Minibinder design against flagellar assembly factor FliW

Target, bacterial FliW: MSDSETGAKEMIVIKSSRFGDLEVAKETLIEFPTGLIGFPKANTFIMIDHKPPFSWLQSAEDPNLAFVVIDGFEFGQAFDLKPPLGDKDCDFQPDDEYAILLIVTVRPDPRQTTANLKAPLFVNIRNRKGVQVIFDDSRYSTRHPLWTEDAAAPNAQEESPKEDSGLEGEGK

Starting binder, 72 residues: MSLEERFKKEAIEYADDWGYEVVSVELLEEKKSKEYDARRLLLIDKDGNKYQIHIVYYKEDDWFQIANLVKV

The site spans several FliW strands and their neighbouring loops. The binder's sheet lies against a largely hydrophobic surface that includes target Ile37, Phe39, Phe67 and Ile134, and its fourth strand makes backbone hydrogen bonds to target Arg18 and Thr105. The binder's helix meets target Arg107 and Pro108, while an acidic binder loop faces target Lys118. All structures and binding effects here are computed, so they are plausible estimates rather than measurements.

Mutant 1. Changing binder tyrosine 20 to arginine and valine 72 to glycine makes predicted affinity fall. Loop residue Tyr20 rests on target Lys162 and hydrogen bonds to the backbone there and at Pro161. Arginine trades these contacts for a salt bridge with target Glu168. Position 72 only grazes the target either way, so the trade is the likelier cause. The starting design remains the current lead.

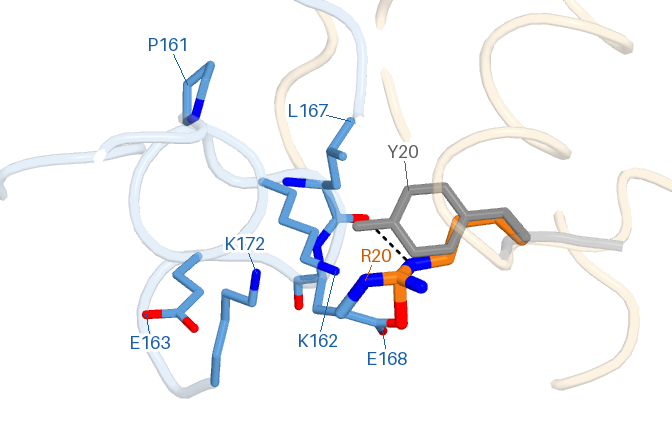
Tyrosine 20 to arginine near target Pro161, Lys162 and Glu168, with the old side chain gray, the new one orange and target residues blue. Only one of the repeated predictions is pictured each time, with dashes for its possible hydrogen bonds; the description keeps to bonds found in a majority of the models.

Mutant 2. With tyrosine 20 to arginine, glutamine 52 to arginine, glutamate 60 to glutamine and asparagine 68 to lysine, predicted affinity falls sharply. The binder can no longer be placed reliably, so its new contacts are unknown. All four mutations add net positive charge, which may suit this site's basic residues poorly, and one removes the acid paired with target Lys118.

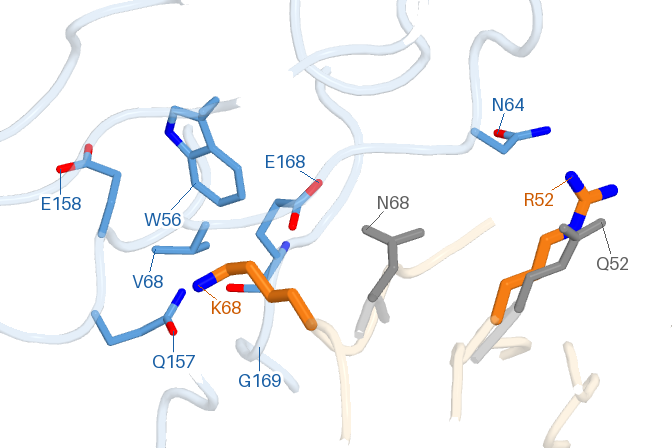
Asparagine 68 to lysine and glutamine 52 to arginine, with target Trp56, Asn64 and Val68.

Mutant 3. Aspartate 17 to leucine and aspartate 61 to asparagine leave predicted affinity about the same. In the helix, Leu17 lies against target Arg107 and Pro108, and in the loop, Asn61 hydrogen bonds to target Lys118. Each loses a salt bridge, for which the new contacts may compensate, although a shift in the binder's placement clouds the comparison. Neither is kept.

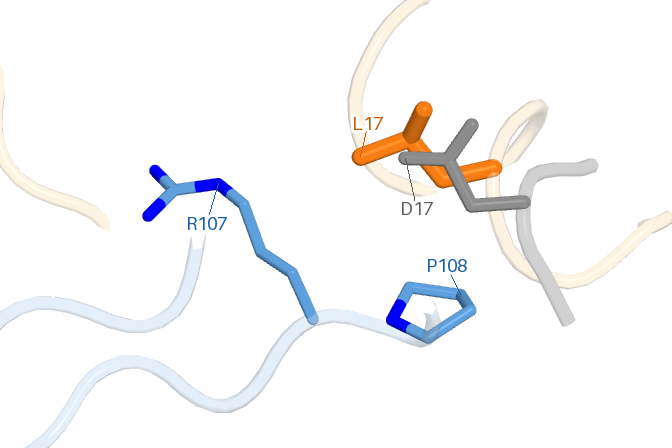
Aspartate 17 to leucine beside target Arg107 and Pro108.

Mutant 4. Aspartate 17 to glutamate is paired with leucine 69 to phenylalanine, and predicted affinity rises. Glu17 keeps the salt bridge to target Arg107, and Phe69 keeps the backbone hydrogen bond to target Arg18. Elsewhere, binder Tyr36 gains a hydrogen bond to the backbone of target Gly38. The longer acid may reach its partner more comfortably, but the contacts do not show which mutation helps. Both enter the current lead.

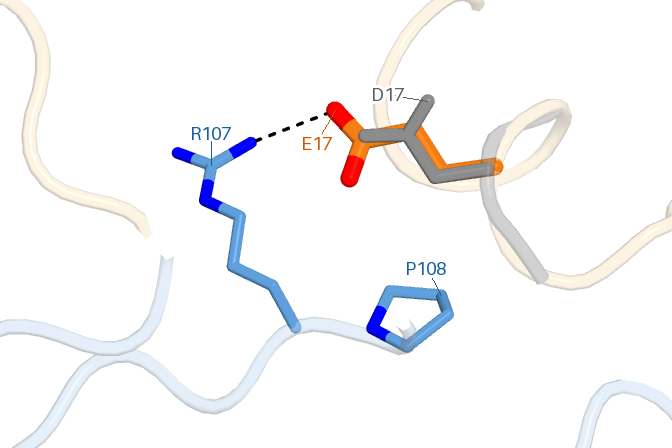
Aspartate 17 to glutamate beside target Arg107 and Pro108.

Mutant 5. After tyrosine 14 to isoleucine and glutamate 29 to histidine, predicted affinity holds steady. Ile14 loses the tyrosine's hydrogen bond to the backbone of target Val106 and most of its contact with Arg107. On the binder's first strand, His29 exchanges a salt bridge with target Lys41 for a hydrogen bond to the Gly38 backbone and contact with Phe39. Gains and losses may cancel, and the current lead stands.

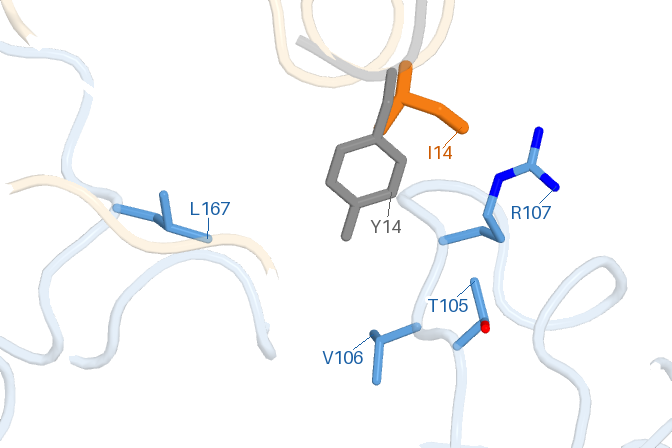
Tyrosine 14 to isoleucine near target Thr105, Val106 and Arg107.

Mutant 6. Asparagine 68 to arginine, on its own, makes predicted affinity fall steeply. In the current lead, Asn68 on the fourth strand hydrogen bonds to the target backbone at Asn64 and Ala66. The mutant has no dependable docked position. A small amide so close to the target's main chain probably leaves little room for a long, charged replacement.

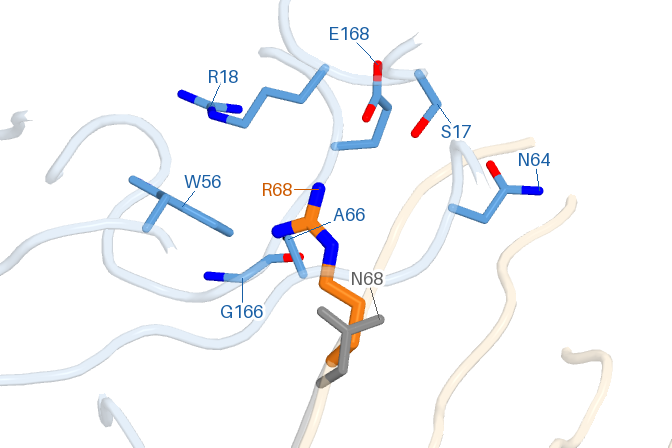
Asparagine 68 to arginine, with target Arg18, Trp56, Asn64 and Ala66.

Mutant 7. Mutating isoleucine 66 to arginine brings a large fall in predicted affinity. Ile66 sits against target Thr105 and joins it through a backbone hydrogen bond. Arg66 loses both contacts and puts a positive charge near target Arg107. Repulsion plausibly pushes this part of the strand away, which would explain how a side-chain change breaks a backbone bond.

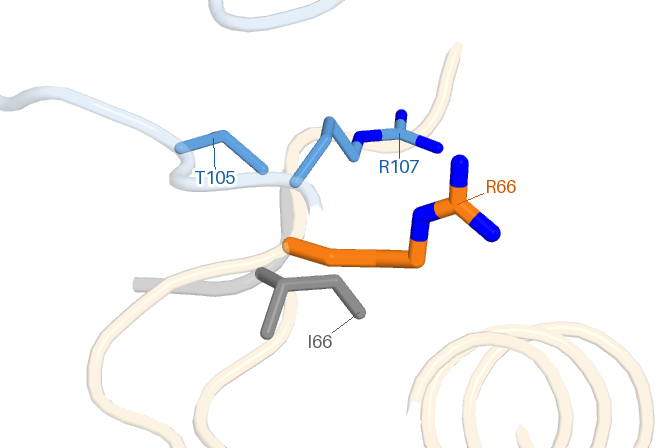
Isoleucine 66 to arginine beside target Thr105 and Arg107.

Mutant 8. The mutation is lysine 31 to glutamate, and predicted affinity rises. Lys31, on the first strand, simply touches target Gly38. Glutamate adds a hydrogen bond to that residue's backbone and reaches target Pro40, while binder Tyr36 gives up its own bond to Gly38. No salt bridge appears, so a closer fit to this target loop is the likely benefit. Glu31 is carried forward.

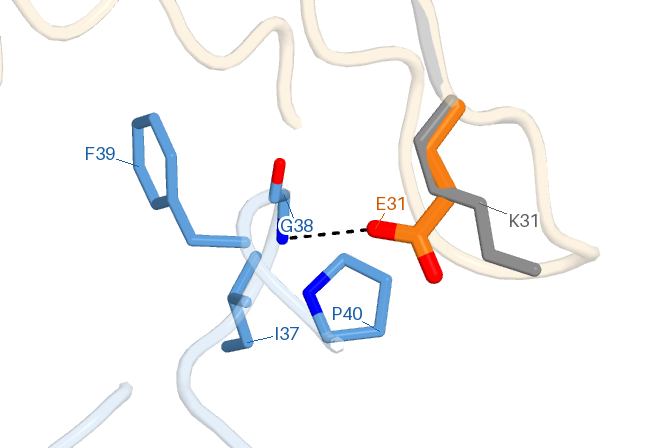
Lysine 31 to glutamate beside target Ile37, Gly38, Phe39 and Pro40.

Mutant 9. When glutamine 52 to leucine accompanies asparagine 68 to arginine, predicted affinity falls a long way. Leu52 touches target Asn64 much as glutamine does. Arg68 reaches target Trp56 and Ala66, but the hydrogen bond to the Asn64 backbone disappears, as does the backbone bond between binder Phe69 and target Arg18. The arginine seems to win its contacts by disturbing the rest of the strand.

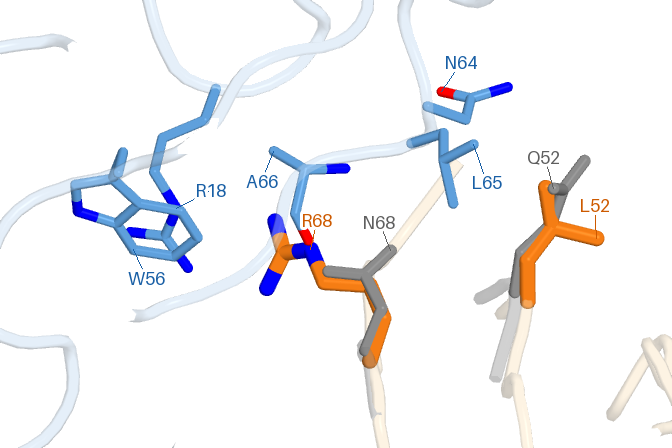
Asparagine 68 to arginine and glutamine 52 to leucine, with target Arg18, Trp56, Asn64 and Ala66.

Mutant 10. With arginine 40 to lysine and tyrosine 58 to leucine, predicted affinity falls. Lys40 preserves the salt bridge to target Asp62. On the third strand, Tyr58 hydrogen bonds to target Asn116 and lies against Ala119 and Thr142, a surface that leucine hardly reaches. Binder Glu60 also loses its salt bridge to target Lys118. The smaller side chain at 58 is the more probable cause, though it is not tested alone.

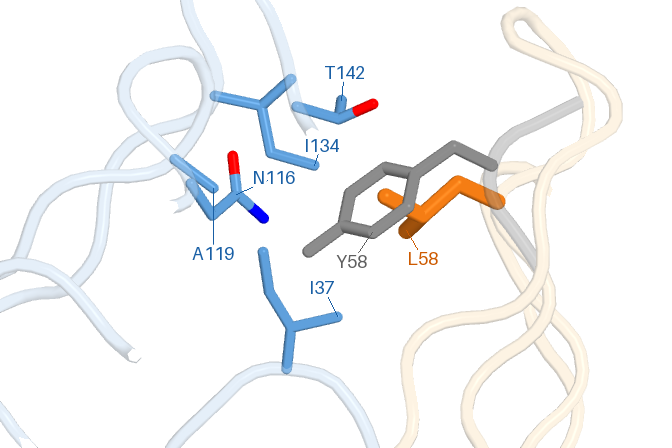
Tyrosine 58 to leucine among target Ile37, Asn116, Ala119, Ile134 and Thr142.

Mutant 11. Glutamate 31 to leucine plus tyrosine 36 to methionine produces a fall in predicted affinity. Leu31 still touches target Gly38 and Pro40, but its side chain cannot hydrogen bond. On the second strand, Met36 keeps contact with target Ile37 and loses Ile134, while binder Val56 comes away from Ile37. Either mutation could loosen the hold on this region.

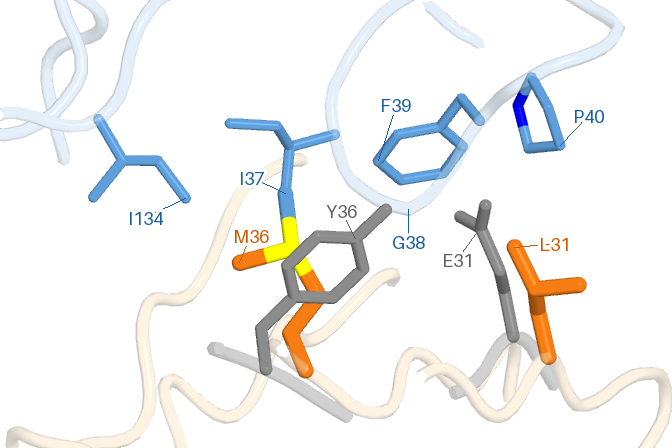
Glutamate 31 to leucine and tyrosine 36 to methionine, with target Ile37, Gly38, Pro40 and Ile134.

Mutant 12. Aspartate 61 to glutamate leaves predicted affinity essentially unchanged. The longer side chain gives up the salt bridge with target Lys118 and settles against target Thr142, hydrogen bonding to its side chain and backbone. The two arrangements appear to be of similar worth, and the current lead keeps aspartate.

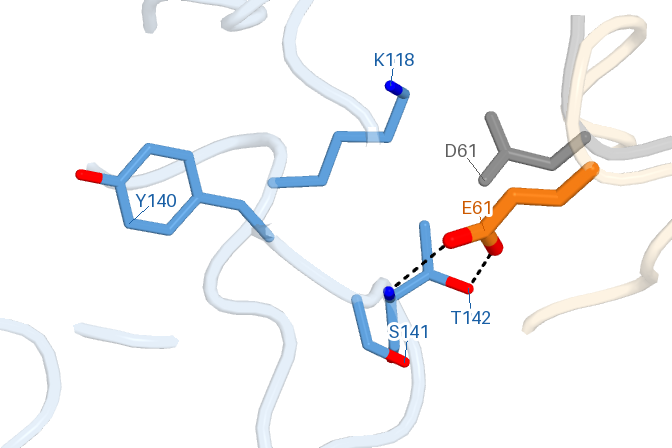
Aspartate 61 to glutamate near target Lys118 and Thr142.

Mutant 13. This mutant combines glutamate 17 to methionine, isoleucine 66 to asparagine, alanine 67 to valine and lysine 71 to aspartate, and predicted affinity falls. Met17 loses the salt bridge to target Arg107, and Asn66 keeps its backbone bond to target Thr105 without the isoleucine's packing. Val67 adds contacts with target Phe39 and Ile103, while position 71 stays peripheral. The losses presumably outweigh any benefit from valine.

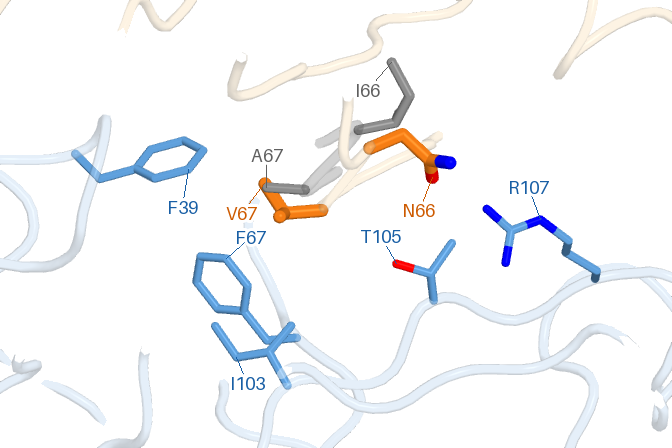
Alanine 67 to valine and isoleucine 66 to asparagine, with target Phe39, Phe67, Ile103 and Thr105.

Mutant 14. Tyrosine 14 to phenylalanine, glutamate 17 to arginine, glutamate 60 to aspartate and isoleucine 66 to valine together make predicted affinity fall sharply. Phe14 lacks the hydroxyl that bonds to target Val106, Arg17 cannot form the salt bridge to target Arg107, and Asp60 loses target Lys118 while staying near the like charge of Asp136. Val66 retains only the backbone bond to target Thr105. Several losses probably add up, even though three of the mutations look conservative.

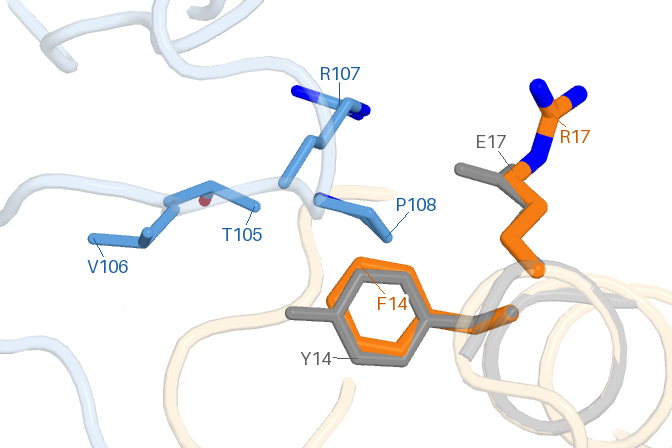
Tyrosine 14 to phenylalanine and glutamate 17 to arginine near target Thr105 through Pro108, with the old binder overlaid on the new pose.

Mutant 15. With glutamine 52 to leucine, histidine 54 to serine, tyrosine 58 to tryptophan and aspartate 61 to glutamate, predicted affinity rises. Trp58 gives up the hydrogen bond to target Asn116 but covers Ile37 and Ile134 as well as Ala119 and Thr142. Leu52 stays on target Asn64, Ser54 keeps target Phe39 but loses Leu65, and Glu61 here pairs with target Lys118. The broader ring is a plausible source of the gain, though its effect is not isolated. All four join the current lead.

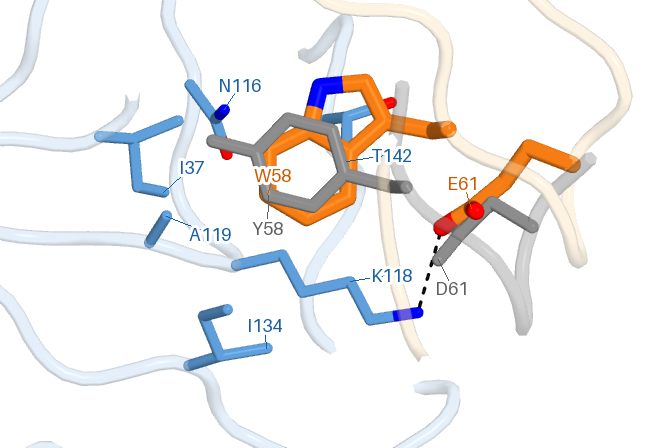
Tyrosine 58 to tryptophan and aspartate 61 to glutamate, with target Ile37, Lys118, Ala119, Ile134 and Thr142.

Mutant 16. Asparagine 68 to arginine is made in this new background, and predicted affinity falls. Asn68 here touches target Phe67. Arginine adds target Phe39 and Leu65 and a hydrogen bond to the Asn64 backbone, but binder Arg40 loses its salt bridge to target Asp62 and binder Glu31 leaves target Pro40. Accommodating the long side chain again seems to cost contacts elsewhere.

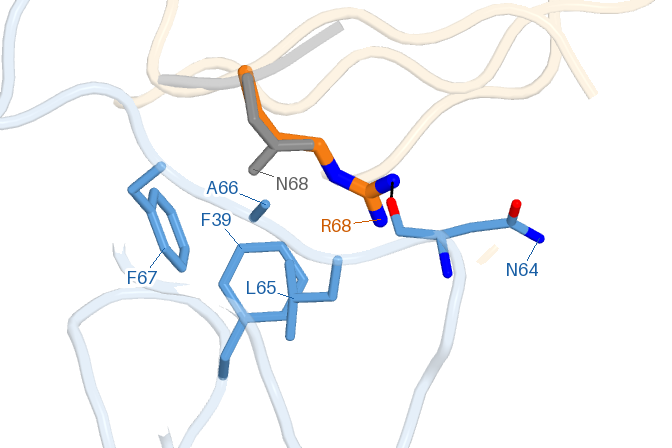
Asparagine 68 to arginine among target Phe39, Asn64, Leu65 and Phe67.

Mutant 17. Tryptophan 63 to tyrosine and alanine 67 to threonine give a rise in predicted affinity. Tyr63 meets target Thr142 and Arg143 just as tryptophan does. Thr67 sits against target Phe67 and Ile103, which alanine only brushes, and binder Asn68 regains its hydrogen bond to the target Asn64 backbone. Better filling at position 67 may explain the gain, but the two mutations are only tested together. Both are kept.

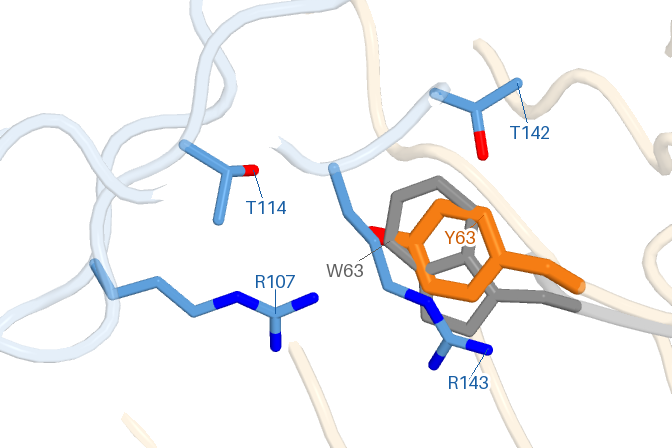
Tryptophan 63 to tyrosine near target Thr114, Thr142 and Arg143.

Mutant 18. After tyrosine 63 to asparagine, predicted affinity stays level. Asn63 still touches target Arg143 and replaces the ring's packing against target Thr142 with a hydrogen bond. An aromatic side chain therefore appears optional here. The current lead keeps tyrosine.

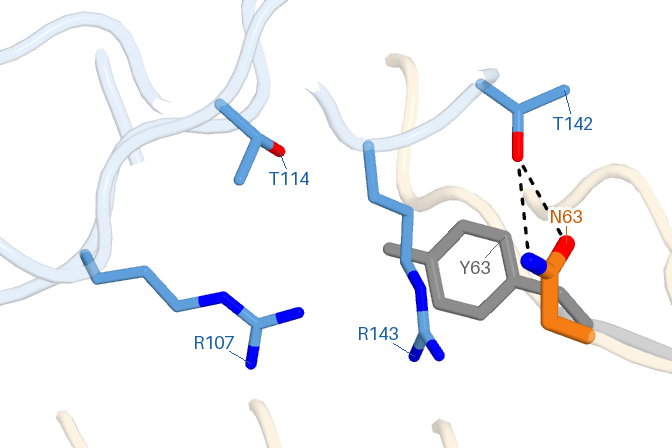
Tyrosine 63 to asparagine near target Thr114, Thr142 and Arg143.

The best design overall is mutant 17, with predicted affinity far above that of the start. It carries Glu17, Glu31, Leu52, Ser54, Trp58, Glu61, Tyr63, Thr67 and Phe69, accumulated from mutants 4, 8, 15 and 17.

Final binder: MSLEERFKKEAIEYADEWGYEVVSVELLEEEKSKEYDARRLLLIDKDGNKYLISIVYWKEEDYFQITNFVKV

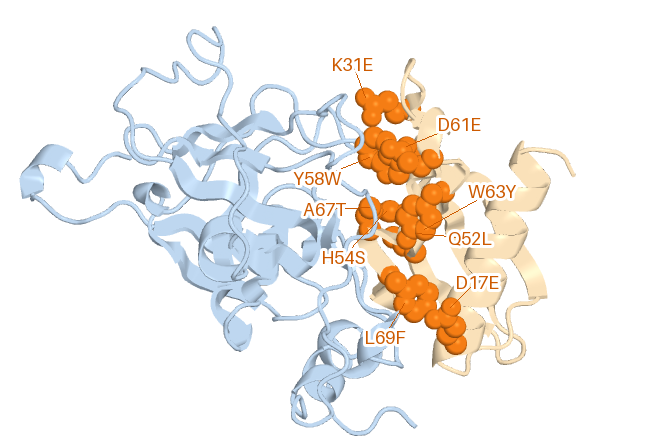
The final complex, with the target pale blue, the binder pale orange and side chains that differ from the start as orange spheres.

The predictions favor a binder whose fourth strand lies close to FliW, with backbone hydrogen bonds from positions 66 and 69 to target Thr105 and Arg18. Along that strand they prefer hydrophobic isoleucine at 66 and compact asparagine at 68, and the best design has a small branched residue at 67 facing target Phe67 and Ile103. Large aromatics at binder positions 36 and 58 appear to suit target Ile37 and Ile134, although that evidence comes from combined mutations. Binder Trp18, which is never varied, and Tyr20 cover the region around target Lys162.

Among polar contacts, the clearest predicted gain comes from binder Glu31 bonding to the backbone of target Gly38. Acids at binder positions 17, 60 and 61 complement target Arg107 and Lys118, though neutral residues at 17 and 61 are tolerated as a pair, and position 63 accepts either a ring or a small amide. The predictions argue against arginine at 66 or 68 and, less directly, against shrinking position 58, adding positive charge opposite target Arg107, or removing several polar contacts without replacing them.